Mutating a minibinder against adenosylcobinamide kinase

The target was a bacterial adenosylcobinamide kinase.

Target sequence: MGFVFVTGGARSGKSELAVRLGRESGSAVTFIATATAGDAEMEERIRGHRSGRPEHWSTVDAPLALLPAIAAVSTHDFLIVDCLTLWVSNLLESGQSAGEIRALAEGTADELARRRGVVVTNEVGLGIVPANELARTFRDVLGAVNSTFAARAERSLLMVAGRTVELKQA

Starting binder, 86 residues: RAFDFIAYFDRDGDGRLDEDELDDFIEAMERFEDIIADLLRRARALADDGDDDDEARERAEAYLRVARWYAREQEEQYDEFVARNQ

The predicted pose of the binder on its target:
């Protein structure tokens, strides 16, 4: 049991890696999407394609309610959570406090640690502090959420230009 | 934005669950109840720490708010299920 934590920059190949891990799992796969309908539509236009996931996989849309969605899915399924970045953004937009988002993240990561799966996110905190308060709040909260999931992951992978680097636990 | 457990398991959309769907729904609701109980245990552990830590107190309150939110959502799901099967 356990999940893989996948981080990296935009267009780094994170979603493709998550799909590959799902195919290789040998299990039924449920894809849990945190994108809203508008976000998913915009992503398709920008990238010009979907991740290439098999049509027979179950898909669950959970832009806010990630933890209940995980509870609903069979414990035998391999889970793909794509992604924490949008999940945190959605929670902030809905009015959740940083403390509430951290509590949700800890509960979700602990539940995923009892499952087989992969969670996708964006890397943050590697440079210049954002100029405005909202961007800084998002960066700080997402960074804390990423740390929470990474601490509970079986493996952590950094995607760079379609290649992976395995990160060791601190 | 509650997650709609009944709709998730209701394959034909008629608002009723067949026997297998019902079993799956009950198992999911039990897993959700365990998750809620765990959030409450974390809140109690932070509150019982005994240290003079404002951050621990704030975190305990955040866990409580999340747990209460989900407990209400679970209760509403059970109430809806009961109402449809009367």
């Amino acid at each position: 049991m356990g999940f893989v934590f996948v981080t990296g920059g935009a267009r780094s190949g994170k979603s493709e890696l998550a799909v590959r891990l799902g195919r290789e799992s040998g299990s039924a796969v449920t894809f849990i999407a945190t994108a809203t309908a508008g976000d998913a539509e915009m992503e398709e236009r920008i990238r010009g394609h979907r991740s290439g996931r098999p049509e027979h996989w179950s898909t669950v849309d959970a832009p806010l309610a990630l933890l209940p969605a995980i509870a609903a899915v069979s414990t035998h399924d391999f889970l793909i959570v794509d992604c924490l970045t949008l999940w945190v953004s959605n929670l902030l937009e809905s009015g959740q406090s940083a403390g509430e988002i951290r509590a949700l993240a800890e509960g979700t990561a602990d539940e995923l640690a009892r499952r087989r799966g992969v969670v996708v996110t964006n890397e943050v905190g590697l440079g210049i502090v954002p100029a405005n308060e909202l961007a800084r709040t998002f960066r700080d909260v997402l960074g804390a959420v990423n740390s929470t999931f990474a601490a509970r992951a079986e493996r952590s992978l950094l995607m760079v230009a379609g290649r992976t680097v395995e990160l060791k636990q601190a | 934005r509650a997650f709609d457990f009944i709709a998730y398991f209701d394959r034909d959309g008629d608002g009723r669950l067949d026997e297998d769907e019902l079993d799956d729904f009950i198992e999911a609701m039990e897993r959700f109840e365990d998750i809620i109980a765990d959030l409450l245990r974390r809140a109690r552990a932070l509150a019982d720490d005994g240290d003079d830590d404002d951050e621990a107190r704030e975190r305990a309150e955040a866990y409580l708010r999340v747990a209460r939110w989900y407990a209400r959502e679970q209760e509403e799901q059970y109430d809806e299920f009961v109402a449809r099967n009367q």

All structures and binding effects here were computed rather than measured, and may be mistaken.

1. The first trial introduced Leu39Phe/Tyr70Phe into the starting binder, the initial template. Leu39, in helix 2, only grazed target Ala103, while Tyr70, in helix 3, rested on target Leu67, Pro68 and Leu104. With both mutations in place, the binder was predicted to far outperform the template, and it became the new one. Phe39 reached target Leu67, Ala103, Leu104 and Gly107, and Phe70 kept the tyrosine's partners. Filling the space over glycine and removing a hydroxyl from nonpolar surroundings could both have helped, but their effects were not separated.

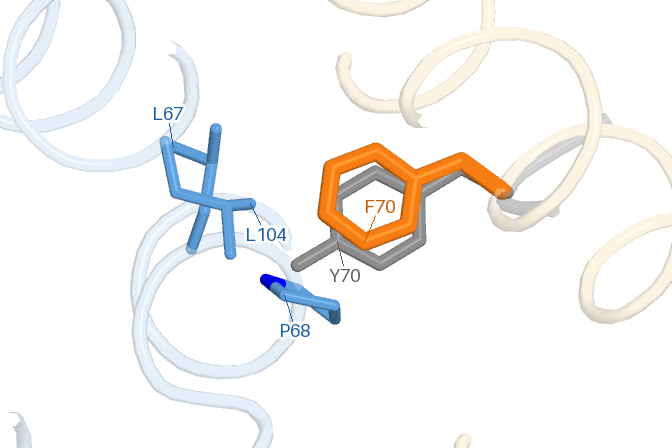
Tyr70Phe beside target Leu67, Pro68 and Leu104, with the old side chain gray, the new one orange and target residues blue. The close-ups each come from a single predicted structure, whose polar contacts are dashed; only those that persist from model to model count as bonds in the text.

2. Tyr63His/Val66Ile/Glu75Arg altered helix 3. Tyr63 lay against target Ala103 and hydrogen-bonded to Glu106, Val66 touched target Glu100 and Leu104, and Glu75 had no lasting contact. Taken together, the mutations appeared to favor binding in the model and were carried forward. His63 preserved both interactions, the longer Ile66 added target Ala103, and Arg75 stayed off the interface. Elsewhere, binder Asp38 gained a salt bridge to target Arg114, and binder Arg42 no longer lay near the like-charged target Arg152. Snugger packing and better charge pairing may have outweighed small packing losses at target Gly99 and Glu100.

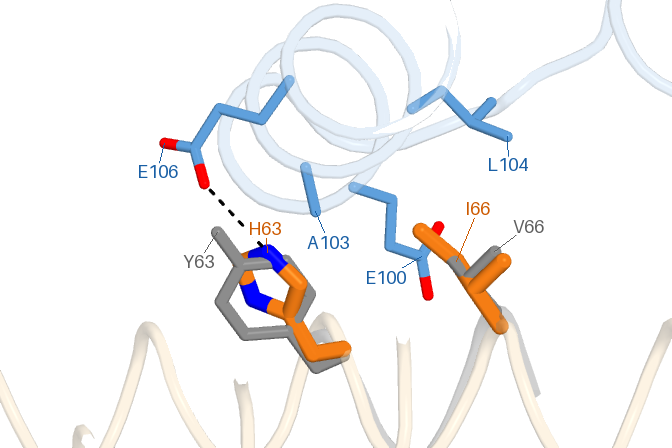
Val66Ile and Tyr63His beside target Glu100, Ala103, Leu104 and Glu106.

3. Ala28Arg replaced a helix 2 methyl group that sat against target Ala72. With this mutation, the modelled complex seemed far more loosely bound, and the template stood. No reliable binding arrangement emerged. A close alanine-to-alanine contact probably left no room for a long, charged side chain.

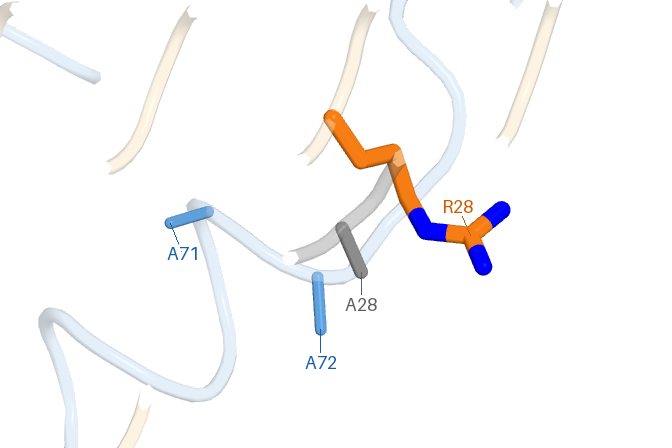
Ala28Arg beside target Ala71 and Ala72.

4. Ala28Met/Phe39His changed the same neighbor of target Ala72, along with the ring covering target Leu67, Leu104 and Gly107. Against the target, this variant was predicted to perform much worse than the template and was dropped. Its placement was uncertain. Methionine may have crowded position 28, as suspected for arginine, or histidine may have been too polar for the leucines.

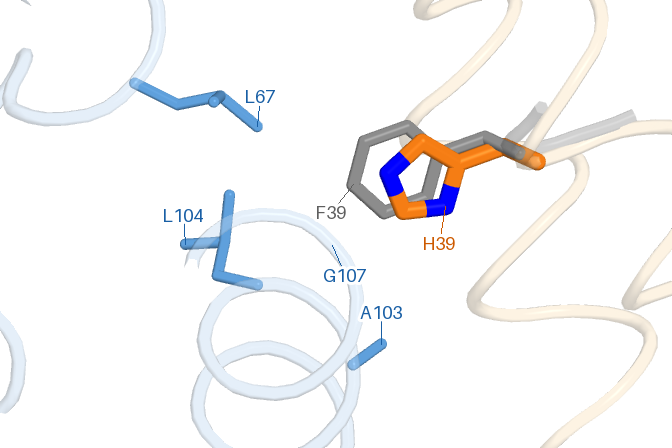
Phe39His overlaid on the template's pose, with target Leu67, Ala103, Leu104 and Gly107.

5. Phe5His/Phe9His/Phe70Val exchanged three of the binder's rings. In helix 1, Phe5 touched target Pro68 and Ala72, and Phe9 touched Ala72; Phe70 covered target Leu67, Pro68 and Leu104. On the predicted evidence, the combination was a loss for binding, and it was not kept. Neither histidine held a stable contact, and Val70 merely brushed Leu67. The binder shifted, drawing its Phe3 off target Val60, Pro68 and Ala69. New polar links to target Thr75 and Glu111 apparently could not replace the lost hydrophobic packing.

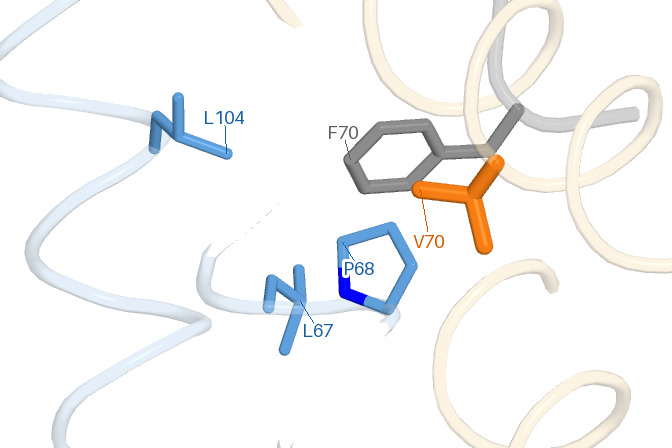
Phe70Val beside target Leu67, Pro68 and Leu104.

6. Phe39Asn/Ile66Phe changed two residues that shared target Leu104. Phe39 also met target Leu67 and Gly107, and Ile66 met target Glu100 and Ala103. The model indicated severely impaired binding, so the template was retained. The variant could not be placed with confidence. A small polar amide would cover leucines poorly, and a rigid ring might overfill position 66; either could have been responsible.

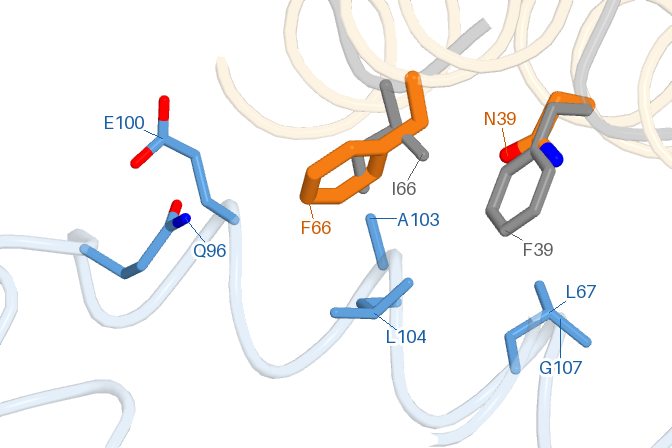
Ile66Phe and Phe39Asn among target Leu67, Gln96, Glu100, Ala103, Leu104 and Gly107.

7. Trp69Arg replaced a helix 3 indole that leaned on target Leu104. With arginine in place, the binder was predicted to outperform the template, and it took over that role. Arg69 only skimmed target Gln96 and Leu104, and binder Ile66 lost touch with target Glu100, so the contacts did not explain the gain. A flexible, water-compatible side chain may simply have suited the rim of the interface better.

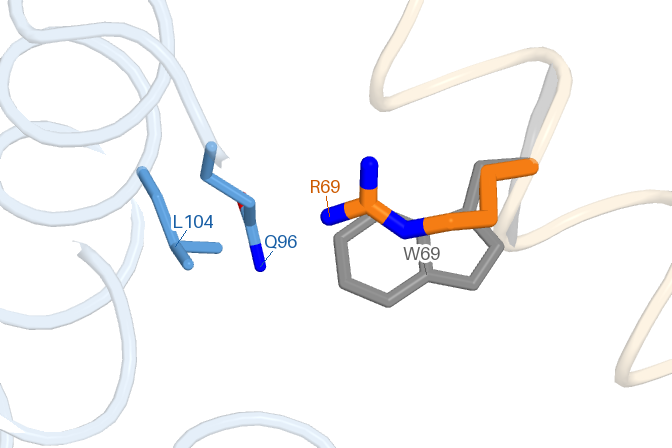
Trp69Arg beside target Gln96 and Leu104.

8. Phe3Pro/Arg31Met altered the binder's N-terminal loop and helix 2. Phe3 spanned target Val60, Pro68, Ala69 and Ala72. Arg31 hydrogen-bonded to the backbone of target Ala71 and Ala72 and lay against Thr75, although close to the positively charged Arg115. As a pair, the mutations appeared to disfavor binding strongly in the model and were discarded. No dependable pose was found. Proline lacks the ring's reach and methionine cannot donate those hydrogen bonds, losses that probably outweighed any relief of charge repulsion.

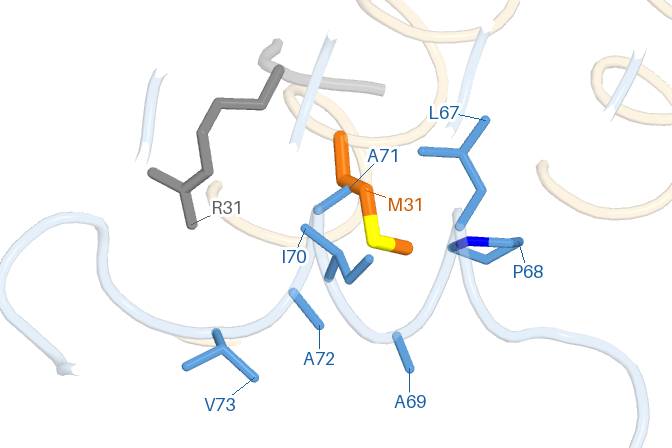
Arg31Met overlaid on the template's pose, with target residues Leu67 through Val73.

9. Phe5Tyr/Phe32Trp/Arg42His involved two rings on target Pro68, with Phe5 also touching Ala72 and, from helix 2, Phe32 touching Ala71. Binder Arg42 formed a salt bridge with target Asp110. With these mutations, the predicted complex seemed much more loosely bound, and the template stayed. Tyr5 added a hydrogen bond to the Pro68 backbone and Trp32 reached target Leu67, but His42 scarcely met Asp110. Binder Ala28, Ala62 and Phe70 also lost packing. The missing salt bridge and displacement by larger rings were both plausible causes.

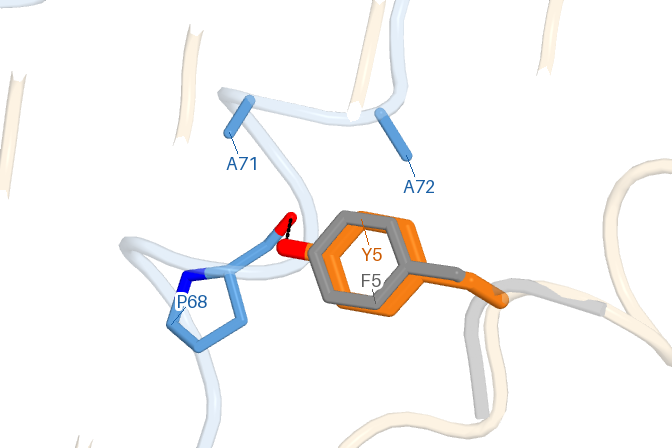
Phe5Tyr beside target Pro68, Ala71 and Ala72.

10. Phe3Met/Phe5Trp changed two rings that shared target Pro68 and Ala72, with Phe3 extending to Val60 and Ala69. This variant was predicted to perform worse against the target than the template and was set aside. Trp5 added target Ala71, whereas Met3 lost Val60. Both replacements were hydrophobic, which suggested that shape also mattered here.

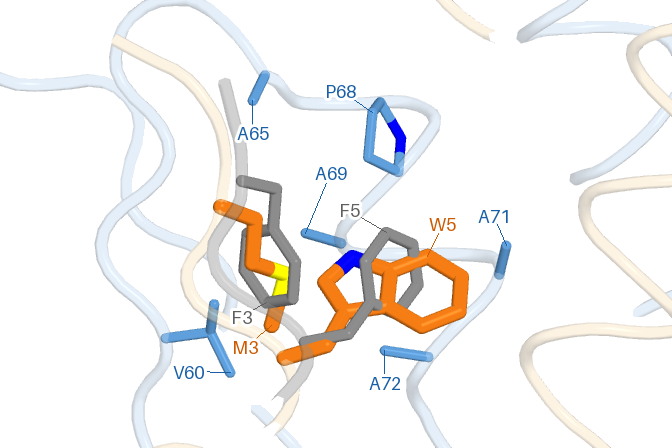
Phe3Met and Phe5Trp with target Val60, Ala65, Pro68, Ala69, Ala71 and Ala72.

11. His63Phe/Arg65Tyr/Ile66His reworked helix 3. His63 touched target Ala103 and hydrogen-bonded to Glu106, Arg65 paired with target Glu100, and Ile66 rested on target Ala103 and Leu104. Judged by the prediction, the set was a heavy loss for binding and went no further. Its binding geometry remained unresolved. The mutations removed polar partners for two glutamates and put a polar ring over nonpolar residues, any of which might have hurt.

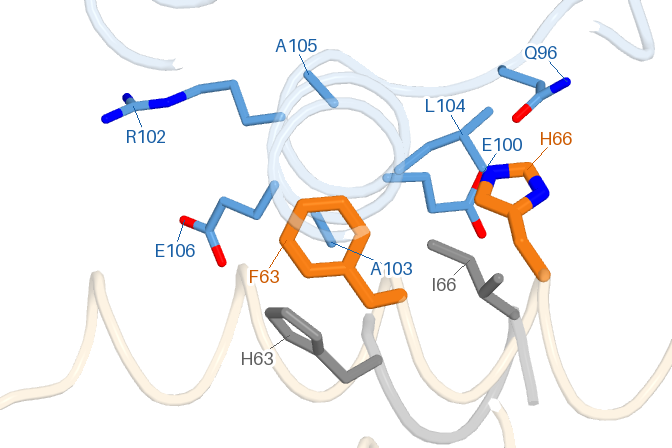
Ile66His and His63Phe overlaid on the template's pose, with target Gln96, Glu100 and Arg102 through Glu106.

12. Phe32Arg replaced the binder ring lying across target Pro68 and Ala71. The model reported impaired binding, leaving the template unchanged. Arg32 retained Pro68 but lost Ala71. Its slender chain probably covered this nonpolar patch less well, and its charge found no partner on the target.

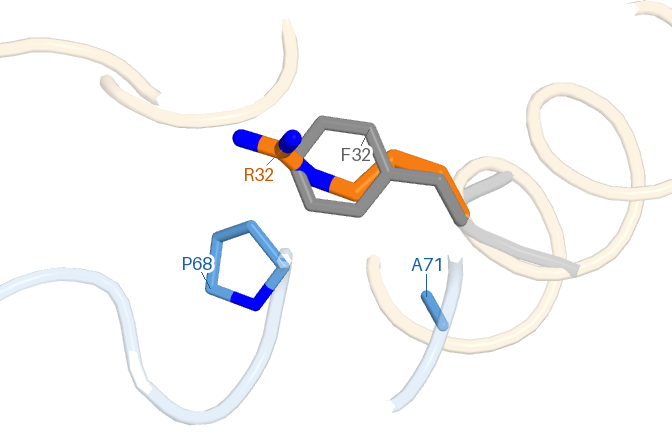
Phe32Arg beside target Pro68 and Ala71.

13. Tyr8Trp/Phe32Trp/Ala62Val enlarged one residue in each binder helix. Tyr8 touched target Val60 and Ala72, Phe32 touched Pro68 and Ala71, and Ala62 touched Glu100. With all three in place, the binder was predicted to underperform the template, which was kept. Trp8 added target Thr59, Trp32 traded Ala71 for Leu67, and Val62 stayed on Glu100. Binder Phe39 lost target Leu104, and binder Phe70 lost Pro68. That last loss accompanied both Trp32 variants, hinting that the indole displaced its neighbor.

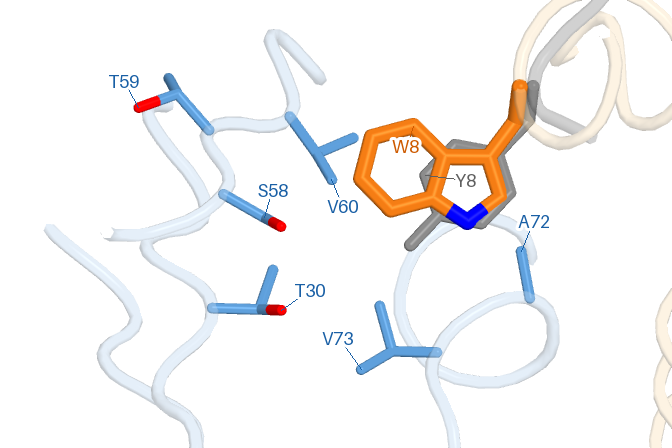
Tyr8Trp with target Thr30, Ser58, Thr59, Val60, Ala72 and Val73.

14. Tyr8Trp/Ile35Trp/His63Arg again replaced the tyrosine on target Val60 and Ala72. Ile35, in helix 2, met target Leu67, Ala71 and Glu111, and His63 met target Ala103 and Glu106. Together, the mutations appeared to disfavor predicted binding sharply and were not adopted. Trp8 kept the same partners, while Trp35 gave up Ala71 and hydrogen-bonded to the backbone of target Gly107. Arg63 left Ala103 and formed a salt bridge with Glu106, but binder Arg59 lost its own. Binder Phe39 slipped off both target leucines, so the new bonds may have come at the expense of central packing.

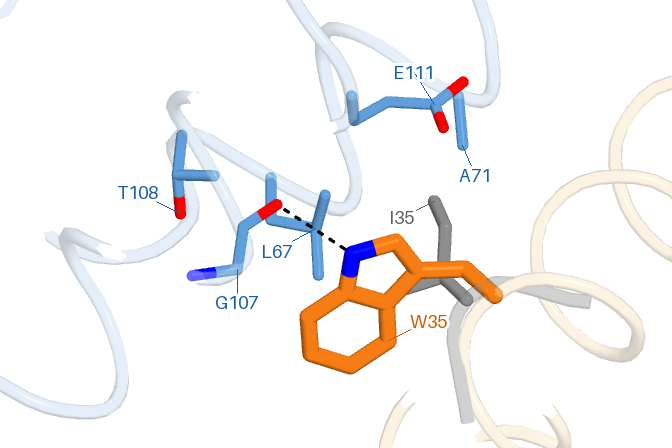
Ile35Trp with target Leu67, Ala71, Gly107, Thr108 and Glu111.

15. Phe5Ile/Arg59Tyr/Arg69His changed the ring on target Pro68 and Ala72 and two helix 3 arginines. Arg59 paired with target Glu106, and Arg69 lightly touched target Gln96 and Leu104. With this set, the computed complex seemed far more loosely bound, and the template remained. No trustworthy arrangement was obtained. Loss of the ring or the salt bridge could have contributed, though no mutation was tested alone.

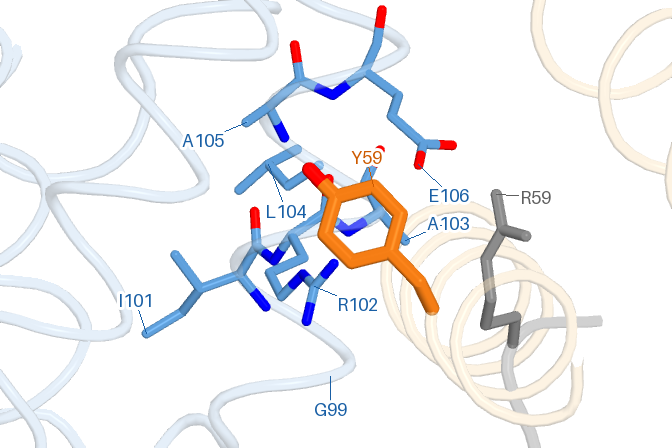
Arg59Tyr overlaid on the template's pose, with target Gly99 and Ile101 through Glu106.

The best design came from trial 7 and carried Leu39Phe/Tyr63His/Val66Ile/Trp69Arg/Tyr70Phe/Glu75Arg. It was predicted to bind far better than the starting binder, with a confidently modelled interface.

Final sequence: RAFDFIAYFDRDGDGRLDEDELDDFIEAMERFEDIIADFLRRARALADDGDDDDEARERAEAHLRIARRFAREQREQYDEFVARNQ

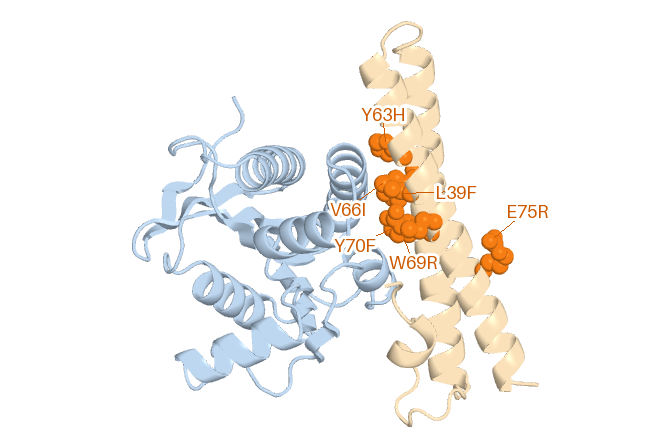
The final complex, with the target pale blue, the binder pale orange and side chains that differ from the start as orange spheres.

The predictions favored close nonpolar coverage of two target helices. Binder Phe3, Phe5, Tyr8, Phe9 and Phe32 covered the patch formed by target Pro68, Ala69, Ala71, Ala72 and the strand residue Val60, with a small alanine preferred at binder position 28. Binder Ile35, Phe39, Ile66 and Phe70 covered the region around target Leu67, Ala103, Leu104 and Gly107.

At the edges, the favored design paired binder Arg42 with target Asp110, Arg59 and His63 with Glu106, Arg65 with Glu100, and Asp38 with Arg114. Binder Arg31 bonded to the target backbone, and arginine surpassed tryptophan at position 69. The predictions argued against bulk at position 28, polar residues in the hydrophobic center, tryptophan in already filled sites and removal of salt bridges. Only Ala28Arg, Phe32Arg and Trp69Arg were tested singly, so the other preferences remained inferences from combined mutations.